# A minibinder at the helical surface of a cAMP-binding protein

The starting design was a 76-residue minibinder, modelled with two helices and their connecting loop against a cAMP-binding protein from unclassified Candidatus Peregrinibacteria. No experiment supports the structures or binding outcomes described here; all are predictions.

Target sequence: MSDETQGAFANLKALPLFAAMSDEEIQKILSVAVLQFFPVNYTVIKEGDPGDAMYIIKKGNVEIFKGSEELAVHTTNMAVLSAGDVFGEMALVSDRPRNATARTIEECEIFVLKKSDFDALLSENSALAAKVSTDVIDRMKKNERI

Starting binder: MTPEEKRQQLIEILQGYLKVYEEPGEEPPVSKSFLKALIKAHLPDEDEQEELIAKVDRYPSDEVADAIRELLEALQ

This is the structural model for those sequences.
């Protein structure tokens, strides 16, 4: 497989949401993701919007920031992501609005995993659903209550 | 897993979420669509699925803990 695909697979396994999944389960999740092409300066995720997908970068760079992109002023630039990186994953399990904007800074190839496709996979597989549920509980506990 | 075992697993999952929600925190609420996926994954009876999914739909997203309480009452 290509280095970009191999890196994306490894980075998915590093995310808590996917950490307990087998290689076969991760491959099944990737099989429902759709490769899409994005032009430069495309807003993939806008801060404040409801989330409906997770994104896995195959090629290109995406900047993550808060604040208005239309004013060309970013109050906080949080990261620049590249091939293999993942963003937007909490939309799969949470109704919280997007907390940052993701915008391409060059032409990108990005796998898009829709929440509806993820939910459909979970609906057919109680073992997978249970693994995801355990991670969600663990994340809720760790973001306690400082 | 038998249907009875899946049902018990769902109950344990929901109890785990409710326990966390009963403590103060800023963790995002578990989404209603994710709860519906859990219901579908664990309960084979389509009529029971639809009944429980309708219970989830009665609550706004920021009252998911109440939805979970009602699900547990119906399941137990």
């Amino acid at each position: 497989m290509s280095d970009e695909t191999q890196g994306a697979f490894a980075n998915l396994k590093a995310l808590p949401l996917f950490a307990a999944m087998s290689d076969e389960e991760i491959q099944k999740i990737l099989s429902v993701a759709v490769l899409q092409f994005f032009p430069v300066n495309y807003t993939v995720i806008k801060e404040g919007d409801p989330g409906d997908a997770m994104y896995i970068i195959k090629k290109g760079n995406v900047e993550i920031f808060k604040g208005s992109e239309e004013l060309a002023v970013h109050t906080t630039n949080m990261a620049v992501l590249s091939a293999g990186d993942v963003f937007g994953e909490m939309a799969l399990v949470s109704d919280r609005p997007r907390n940052a904007t993701a915008r391409t800074i060059e032409e990108c190839e990005i796998f898009v995993l829709k929440k509806s496709d993820f939910d459909a996979l979970l609906s057919e597989n109680s073992a997978l659903a249970a693994k995801v549920s355990t991670d969600v509980i663990d994340r809720m506990k760790k973001n306690e209550r400082i | 897993m038998t249907p009875e075992e899946k049902r018990q697993q769902l109950i344990e999952i929901l109890q785990g979420y409710l326990k966390v929600y009963e403590e103060p925190g800023e963790e995002p609420p578990v989404s209603k669509s994710f709860l519906k996926a859990l219901i579908k994954a664990h309960l084979p009876d389509e009529d029971e699925q639809e009944e429980l999914i309708a219970k989830v739909d009665r609550y706004p997203s920021d009252e998911v803990a109440d939805a979970i309480r009602e699900l547990l009452e119906a399941l137990q």

Below, residues numbered 90 or higher belong to the target, and the rest to the binder. In helix 1, Ile13, Tyr17, Val20 and Tyr21 lay along the target helix running from Ala130 to Lys141. The loop crossed Val93 to Arg96, with Ser31 hydrogen bonded to Val93, backbone to backbone. Helix 2 placed Phe34 among Val93, Leu122, Val132 and Val136, then ran past Asp119, Ser123 and Ser126.

## The two binder helices

The first trial paired p.Ala37Leu with p.Leu38Phe, and the variant was predicted to lose much of its affinity. Ala37 had rested against Asp119 and Leu38 against Ala129, but the variant could not be placed reliably on the target. The added bulk may have crowded helix 2, though neither mutation could be blamed individually. Both were discarded.

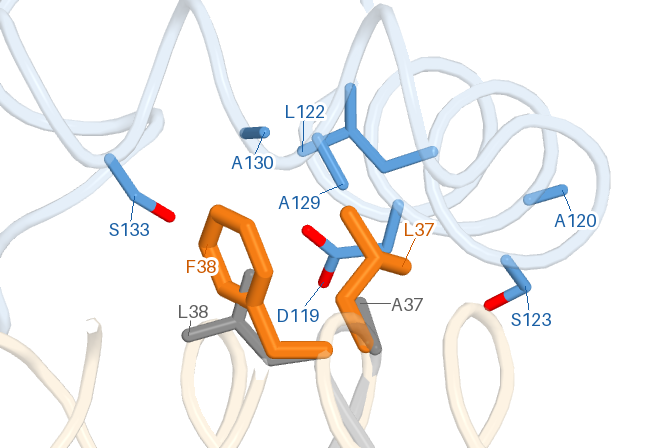
The p.Ala37Leu and p.Leu38Phe variant is laid onto the earlier pose near Asp119 and Ala129, with old side chains gray, new ones orange and target residues blue. Each close-up shows one of several predicted models, with close polar atoms joined by dashes; the description keeps to bonds found in a majority of the models.

Following p.Tyr21Asn and p.Lys40Arg, the complex showed essentially unchanged predicted binding. The shorter Asn21 gave up the tyrosine's contact with Met140, which Pro29 now touched, while Arg40 met Ser123 as lysine had. The starting design was retained.

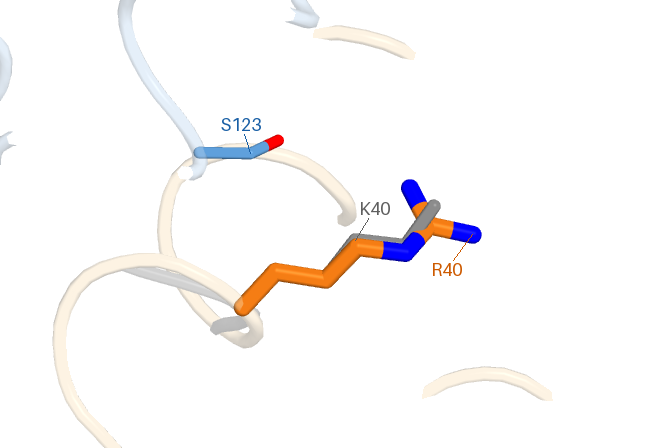
The p.Lys40Arg mutation is shown beside target Ser123.

The p.Lys32Ile variant was predicted to bind much like the best design so far and was set aside. Lys32, early in helix 2, had bonded to Asp95 through its backbone; isoleucine only grazed it. Pro29 gained contact with Met140 as Tyr21 and Val30 lost it, and Ser33 released Asp119.

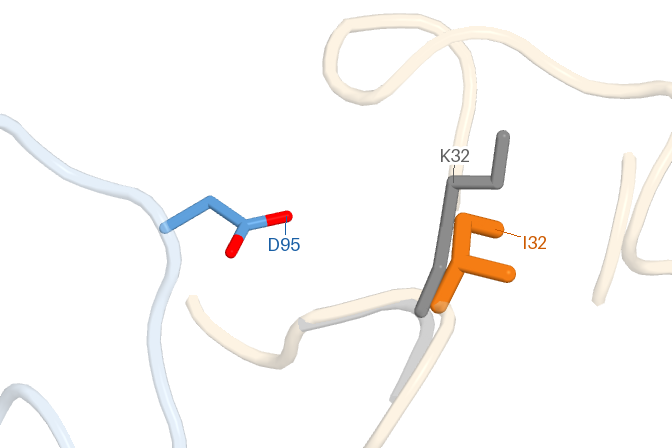
The p.Lys32Ile mutation is shown with target Asp95.

The p.His42Tyr variant lost affinity in the prediction and was dropped. His42 had leaned on Ser126 late in helix 2, whereas tyrosine left the binding arrangement uncertain. The larger ring may have been hard to accommodate there.

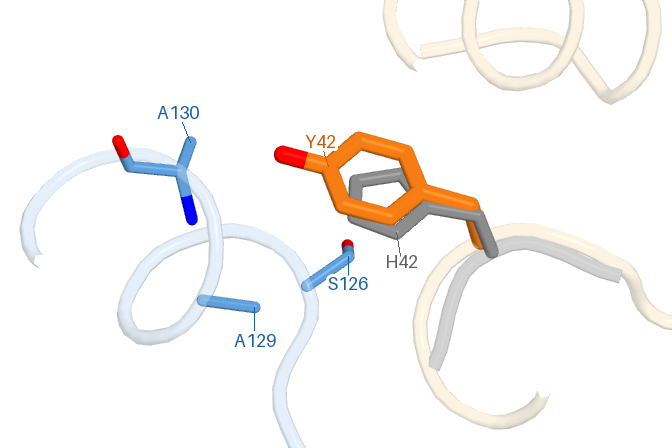
The p.His42Tyr mutation is shown near target Ser126, Ala129 and Ala130.

## The connecting loop and its flanking helices

Following p.Pro29Arg, the complex showed improved predicted binding. This loop position kept its backbone hydrogen bond to Ser94 and added packing against Asp95, while Glu26 gained a salt bridge to Arg145. A flexible, positive residue plausibly suited the acidic neighbour, and removing proline may have let the loop settle. This became the best design so far.

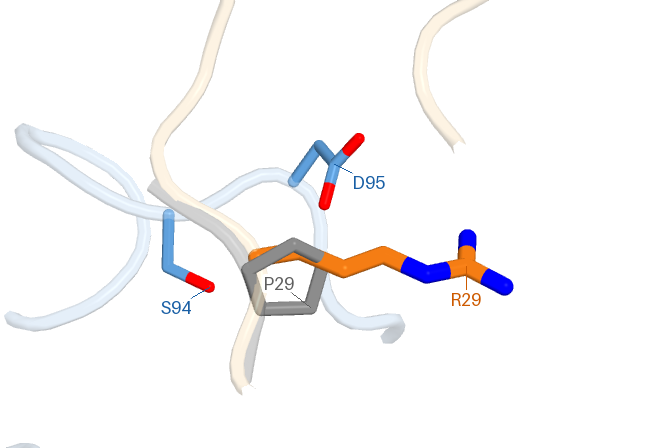
The p.Pro29Arg mutation is shown with target Ser94 and Asp95.

The variant combining p.Tyr17Phe and p.Val30Ile was predicted to be a stronger binder than the best design so far, and replaced it. Tyr17's initial hydrogen bonds to Ser133 were already absent, and phenylalanine preserved its packing on Ser133, Val136, Ile137 and Met140. Ile30 met Met140 as valine had, while Arg29 gained a backbone bond to Asp95 and contact with Arg96. Greasier side chains may have suited this largely nonpolar patch, but the credit belonged to the pair.

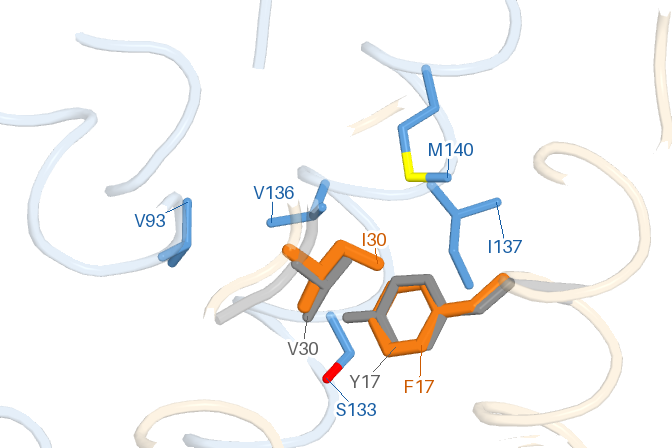
The p.Tyr17Phe and p.Val30Ile mutations are shown with target Val93, Ser133, Val136, Ile137 and Met140.

The p.His42Arg variant suffered a large predicted loss of affinity and was rejected. Arginine still touched Ser126 and added a hydrogen bond to its backbone, but helix 1 lost contacts from Lys6 to Ser126, Ile13 to Ala130 and Val20 to Lys141. As with tyrosine, a residue larger than histidine seemed to disturb the fit.

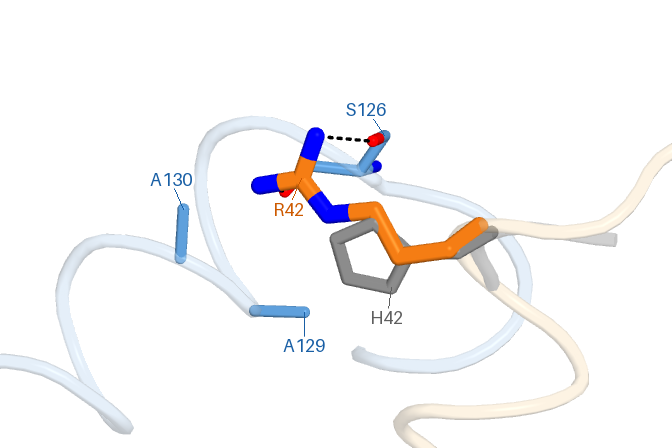
The p.His42Arg mutation is shown near target Ser126, Ala129 and Ala130.

Following p.Tyr21Ile, predicted binding was about the same, so tyrosine stayed. Isoleucine scarcely reached Met140, Phe17 lost that contact, and Arg29 lost a salt bridge to Asp95, while Phe34 picked up Ser133. Together with the earlier asparagine, this suggested that the ring at position 21 was dispensable.

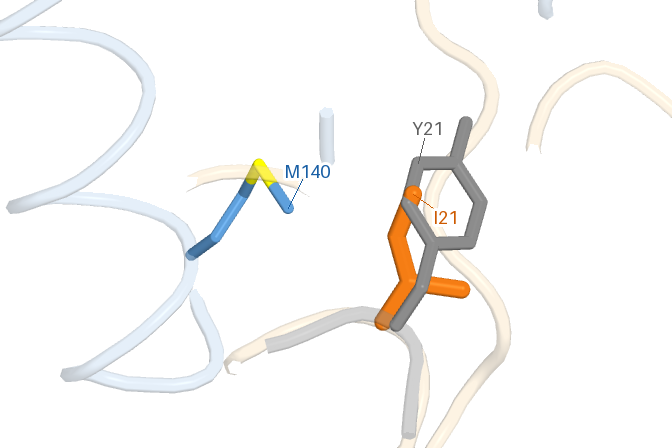
The p.Tyr21Ile mutation is shown beside target Met140.

The p.Pro24Lys variant was computed to bind about as well as the best design so far and was not kept. Pro24, in the loop, had no persistent partner on the target. Lysine reached Asn143, but Glu26 and Glu27 lost their polar links to Arg96, perhaps offsetting any benefit.

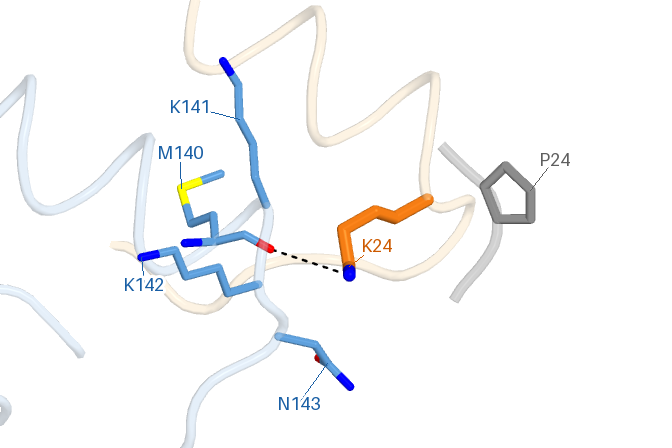
The p.Pro24Lys mutation is shown near target Met140 to Asn143.

The p.Pro28Glu variant kept its predicted affinity but was not adopted. Glutamate lay against Met140, as proline did by this stage, while Arg29 lost packing on Asp95 and Arg96, and Ile30 on Met140. The new negative charge found no salt bridge despite the nearby arginines.

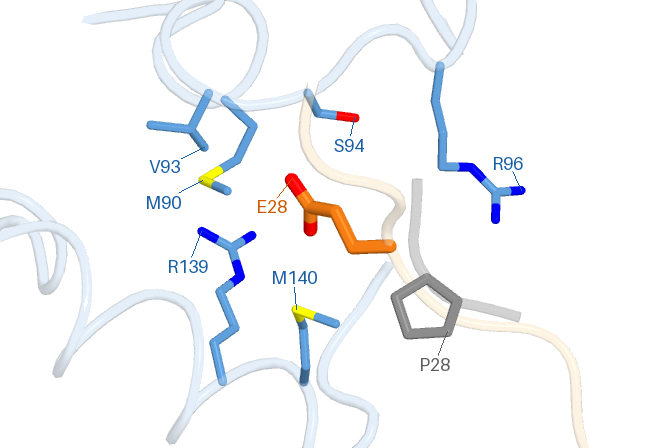
The p.Pro28Glu mutation is shown with target Arg96, Arg139 and Met140.

## The start of helix 2

Following p.Phe34Leu, the complex showed improved predicted binding, and the mutation was carried forward. Of the hydrophobic cluster Val93, Leu122, Val132 and Val136, leucine retained only Val93. Ser31 gained packing on Val93, and Lys32 and Ser61 engaged Asp95, although Arg29 lost its packing and salt bridge there and Phe17 left Met140. The smaller side chain may have let the neighbouring backbone seat better, but the contacts alone did not explain the gain.

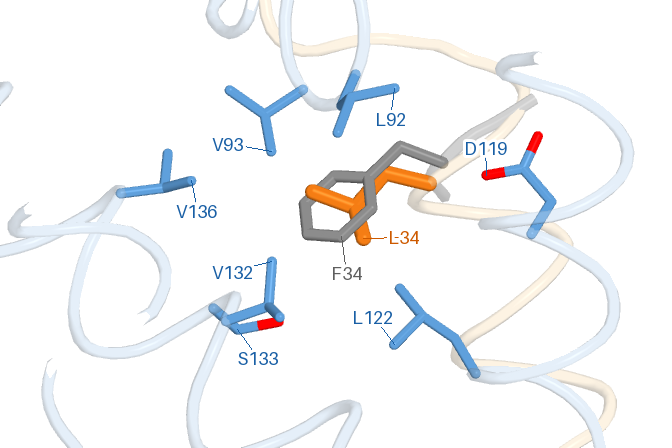
The p.Phe34Leu mutation is shown among target Val93, Leu122, Val132 and Val136.

The p.Lys32Glu variant was predicted to differ little from the best design so far and was set aside. The backbone bond to Asp95 disappeared, possibly through repulsion between the acids. Glu26, Ser31 and Ser61 also lost packing, while Ala41 gained a backbone bond to Ser123. As with isoleucine, giving up lysine had little apparent cost.

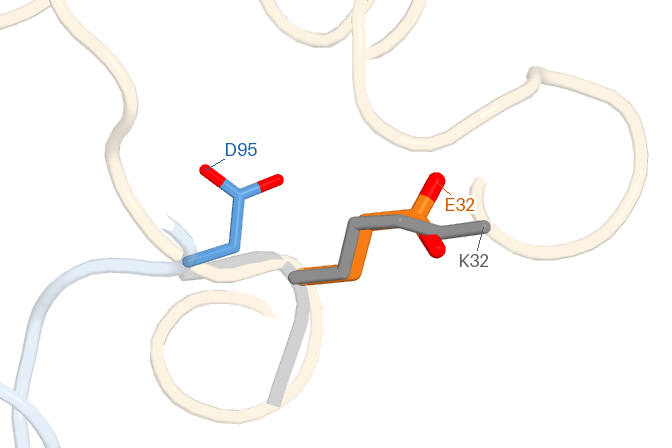
The p.Lys32Glu mutation is shown with target Asp95.

The p.Ser33Thr variant held its predicted affinity, and serine remained in place. Threonine, which also carries a hydroxyl close to the backbone, preserved the hydrogen bond to Asp119. The Ala41 backbone bond to Ser123 appeared here too, without evident benefit.

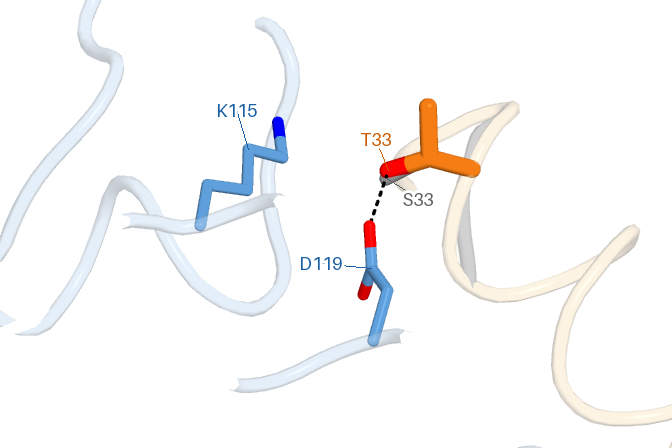
The p.Ser33Thr mutation is shown with target Lys115 and Asp119.

Following p.Lys6Leu and p.Ser33Gln, the complex showed impaired predicted binding, and both were dropped. In helix 1, Leu6 only brushed Ser126, where lysine had packed. Gln33 traded the Asp119 hydrogen bond for glancing contacts with Asp95, Lys115 and Asp119. Either change could have mattered, and p.Lys32Ile had broken the same bond without a clear penalty.

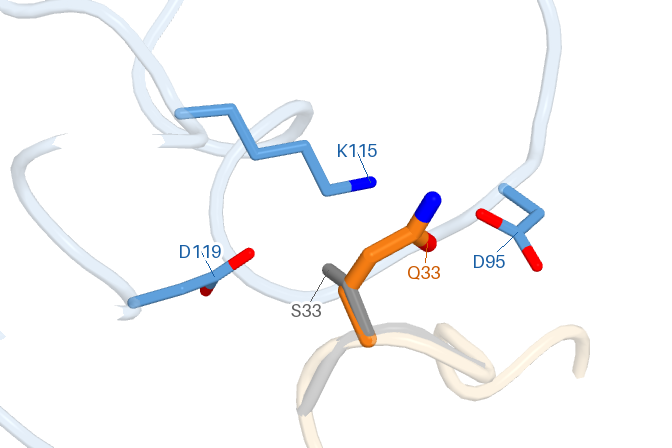
The p.Ser33Gln mutation is shown near target Asp95, Lys115 and Asp119.

## The loop and the face of helix 2

The p.Ile30Val variant was modelled as no different in binding from the best design so far, which kept isoleucine. Valine retained Met140 but not Val136, and Leu34 lost Val93. This reversal hinted that p.Tyr17Phe had mattered more in the earlier pair, although position 34 had changed since then.

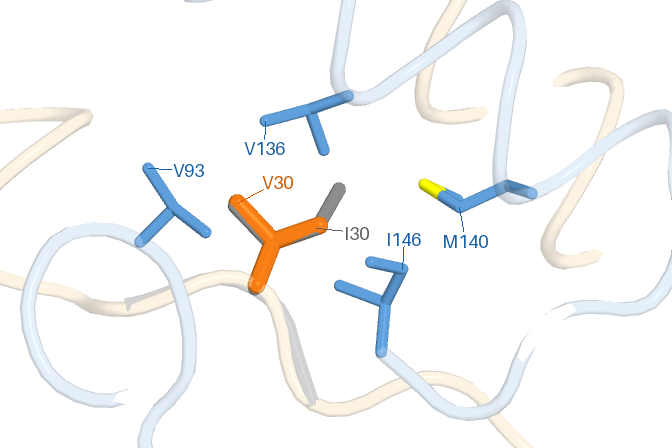
The p.Ile30Val mutation is shown with target Val93, Val136 and Met140.

The p.Ala41Asn variant was predicted to lose affinity sharply and was discarded. Alanine had fitted against Ser123 and Ser126. Asparagine added hydrogen bonds to Ser126 and the backbones of Leu122 and Ser123, and Lys6 and Ser61 gained hydrogen bonds too. However, Ile13 left Ala130, Leu34 left Val93 and His42 left Ser126, suggesting that the larger residue wedged the surfaces apart.

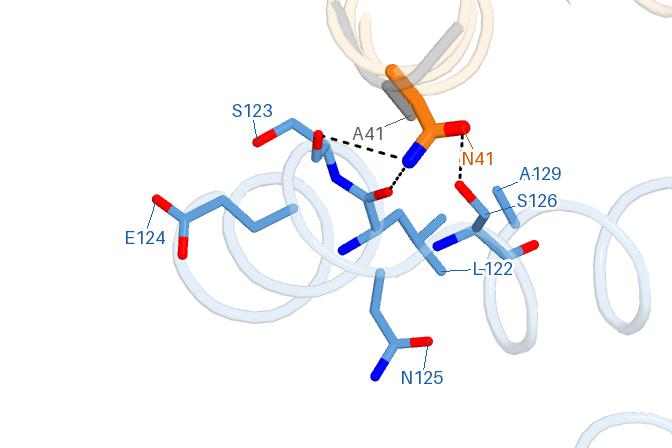
The p.Ala41Asn mutation is shown with target Leu122, Ser123 and Ser126.

Following p.Glu26Thr, the complex showed little change in predicted binding, and glutamate was retained. Glu26 had formed salt bridges from the loop to Arg96 and Arg145, whereas threonine made no lasting contact. Such charge pairs may contribute little when water competes for them.

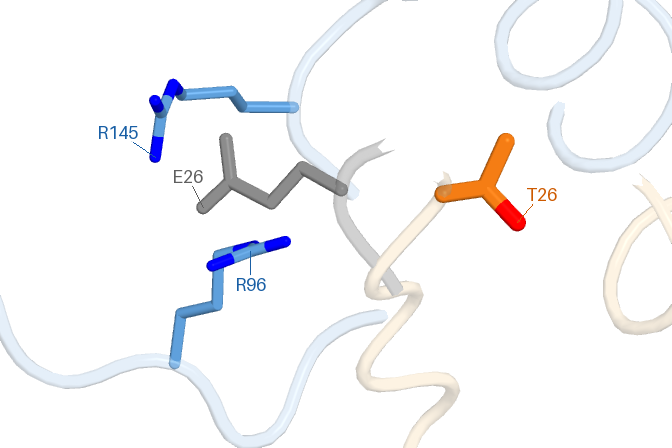
The p.Glu26Thr mutation is shown with target Arg96 and Arg145.

The variant carrying p.Ser31Asp and p.Leu34Met was predicted to be a far weaker binder than the best design so far and was rejected. Ser31 had bonded to Lys115 and the Val93 backbone, and Leu34 had packed on Val93; now no dependable pose emerged. Aspartate might have been repelled by Asp95 or partly buried, but methionine's role could not be separated.

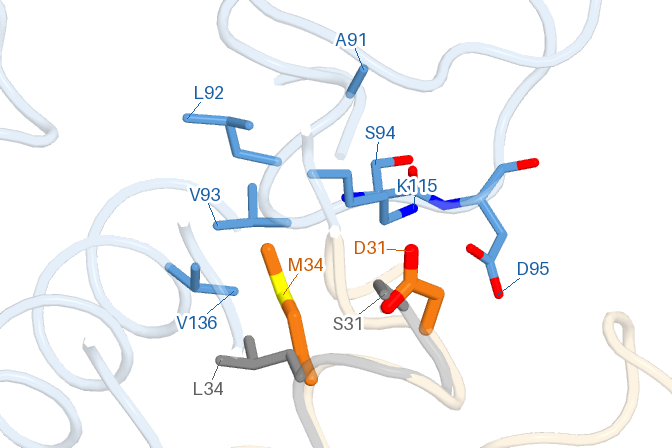
The p.Ser31Asp and p.Leu34Met variant is laid onto the earlier pose near target Val93, Asp95 and Lys115.

The variant with p.Ile30Leu and p.Ala37Leu showed a steep drop in predicted affinity and was discarded. Leu30 kept Met140 but lost Val136, while Leu37 spread from Asp119 onto Leu122 and Ser123. Ala41 gained its backbone bond to Ser123, but Ser31 and Leu34 lost packing on Val93, and Glu26 on Arg96. Both variants containing Leu37 fared poorly, pointing to crowding, though it was never tested alone.

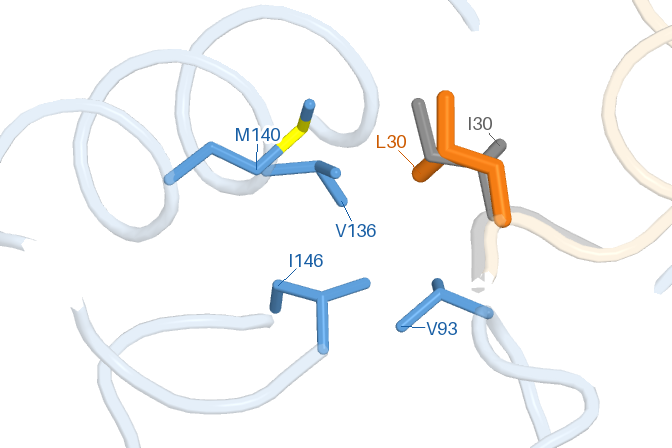
The p.Ile30Leu mutation is shown with target Val93, Val136 and Met140.

## The interface as a whole

The best design overall carried p.Tyr17Phe, p.Pro29Arg, p.Val30Ile and p.Phe34Leu. It was predicted to bind far better than the starting design, with a confidently modelled interface.

Final binder: MTPEEKRQQLIEILQGFLKVYEEPGEEPRISKSLLKALIKAHLPDEDEQEELIAKVDRYPSDEVADAIRELLEALQ

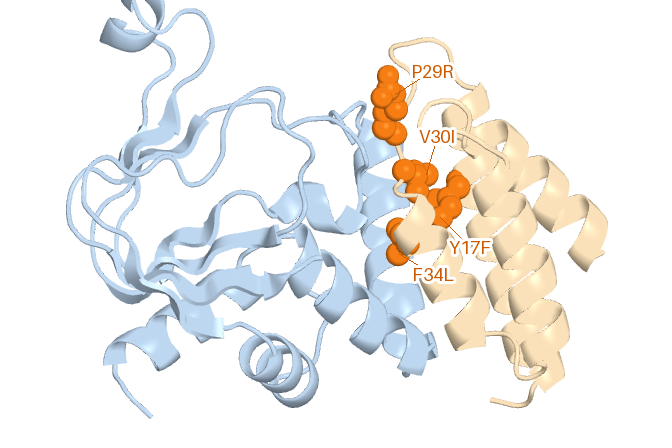
The final complex is shown with the target pale blue, the binder pale orange and side chains that differ from the start as orange spheres.

The predictions favored a nonpolar face along the target's Ala130 to Met140 helix, supplied by Ile13, Phe17, Val20 and either isoleucine or valine at 30. Near Val93 to Arg96, they favored arginine over proline at 29 and leucine over phenylalanine at 34, with Ser31 holding the Val93 backbone. A small hydroxyl residue at 33 served Asp119. Positions 21, 24, 26, 28, 32 and 40 tolerated the substitutions tried.

Along Asp119 to Ser126, the predictions favored a compact helix face, with alanine at 41, histidine at 42 and probably alanine at 37. They argued against extra bulk there, even when it brought new hydrogen bonds, and more tentatively against an acid at 31.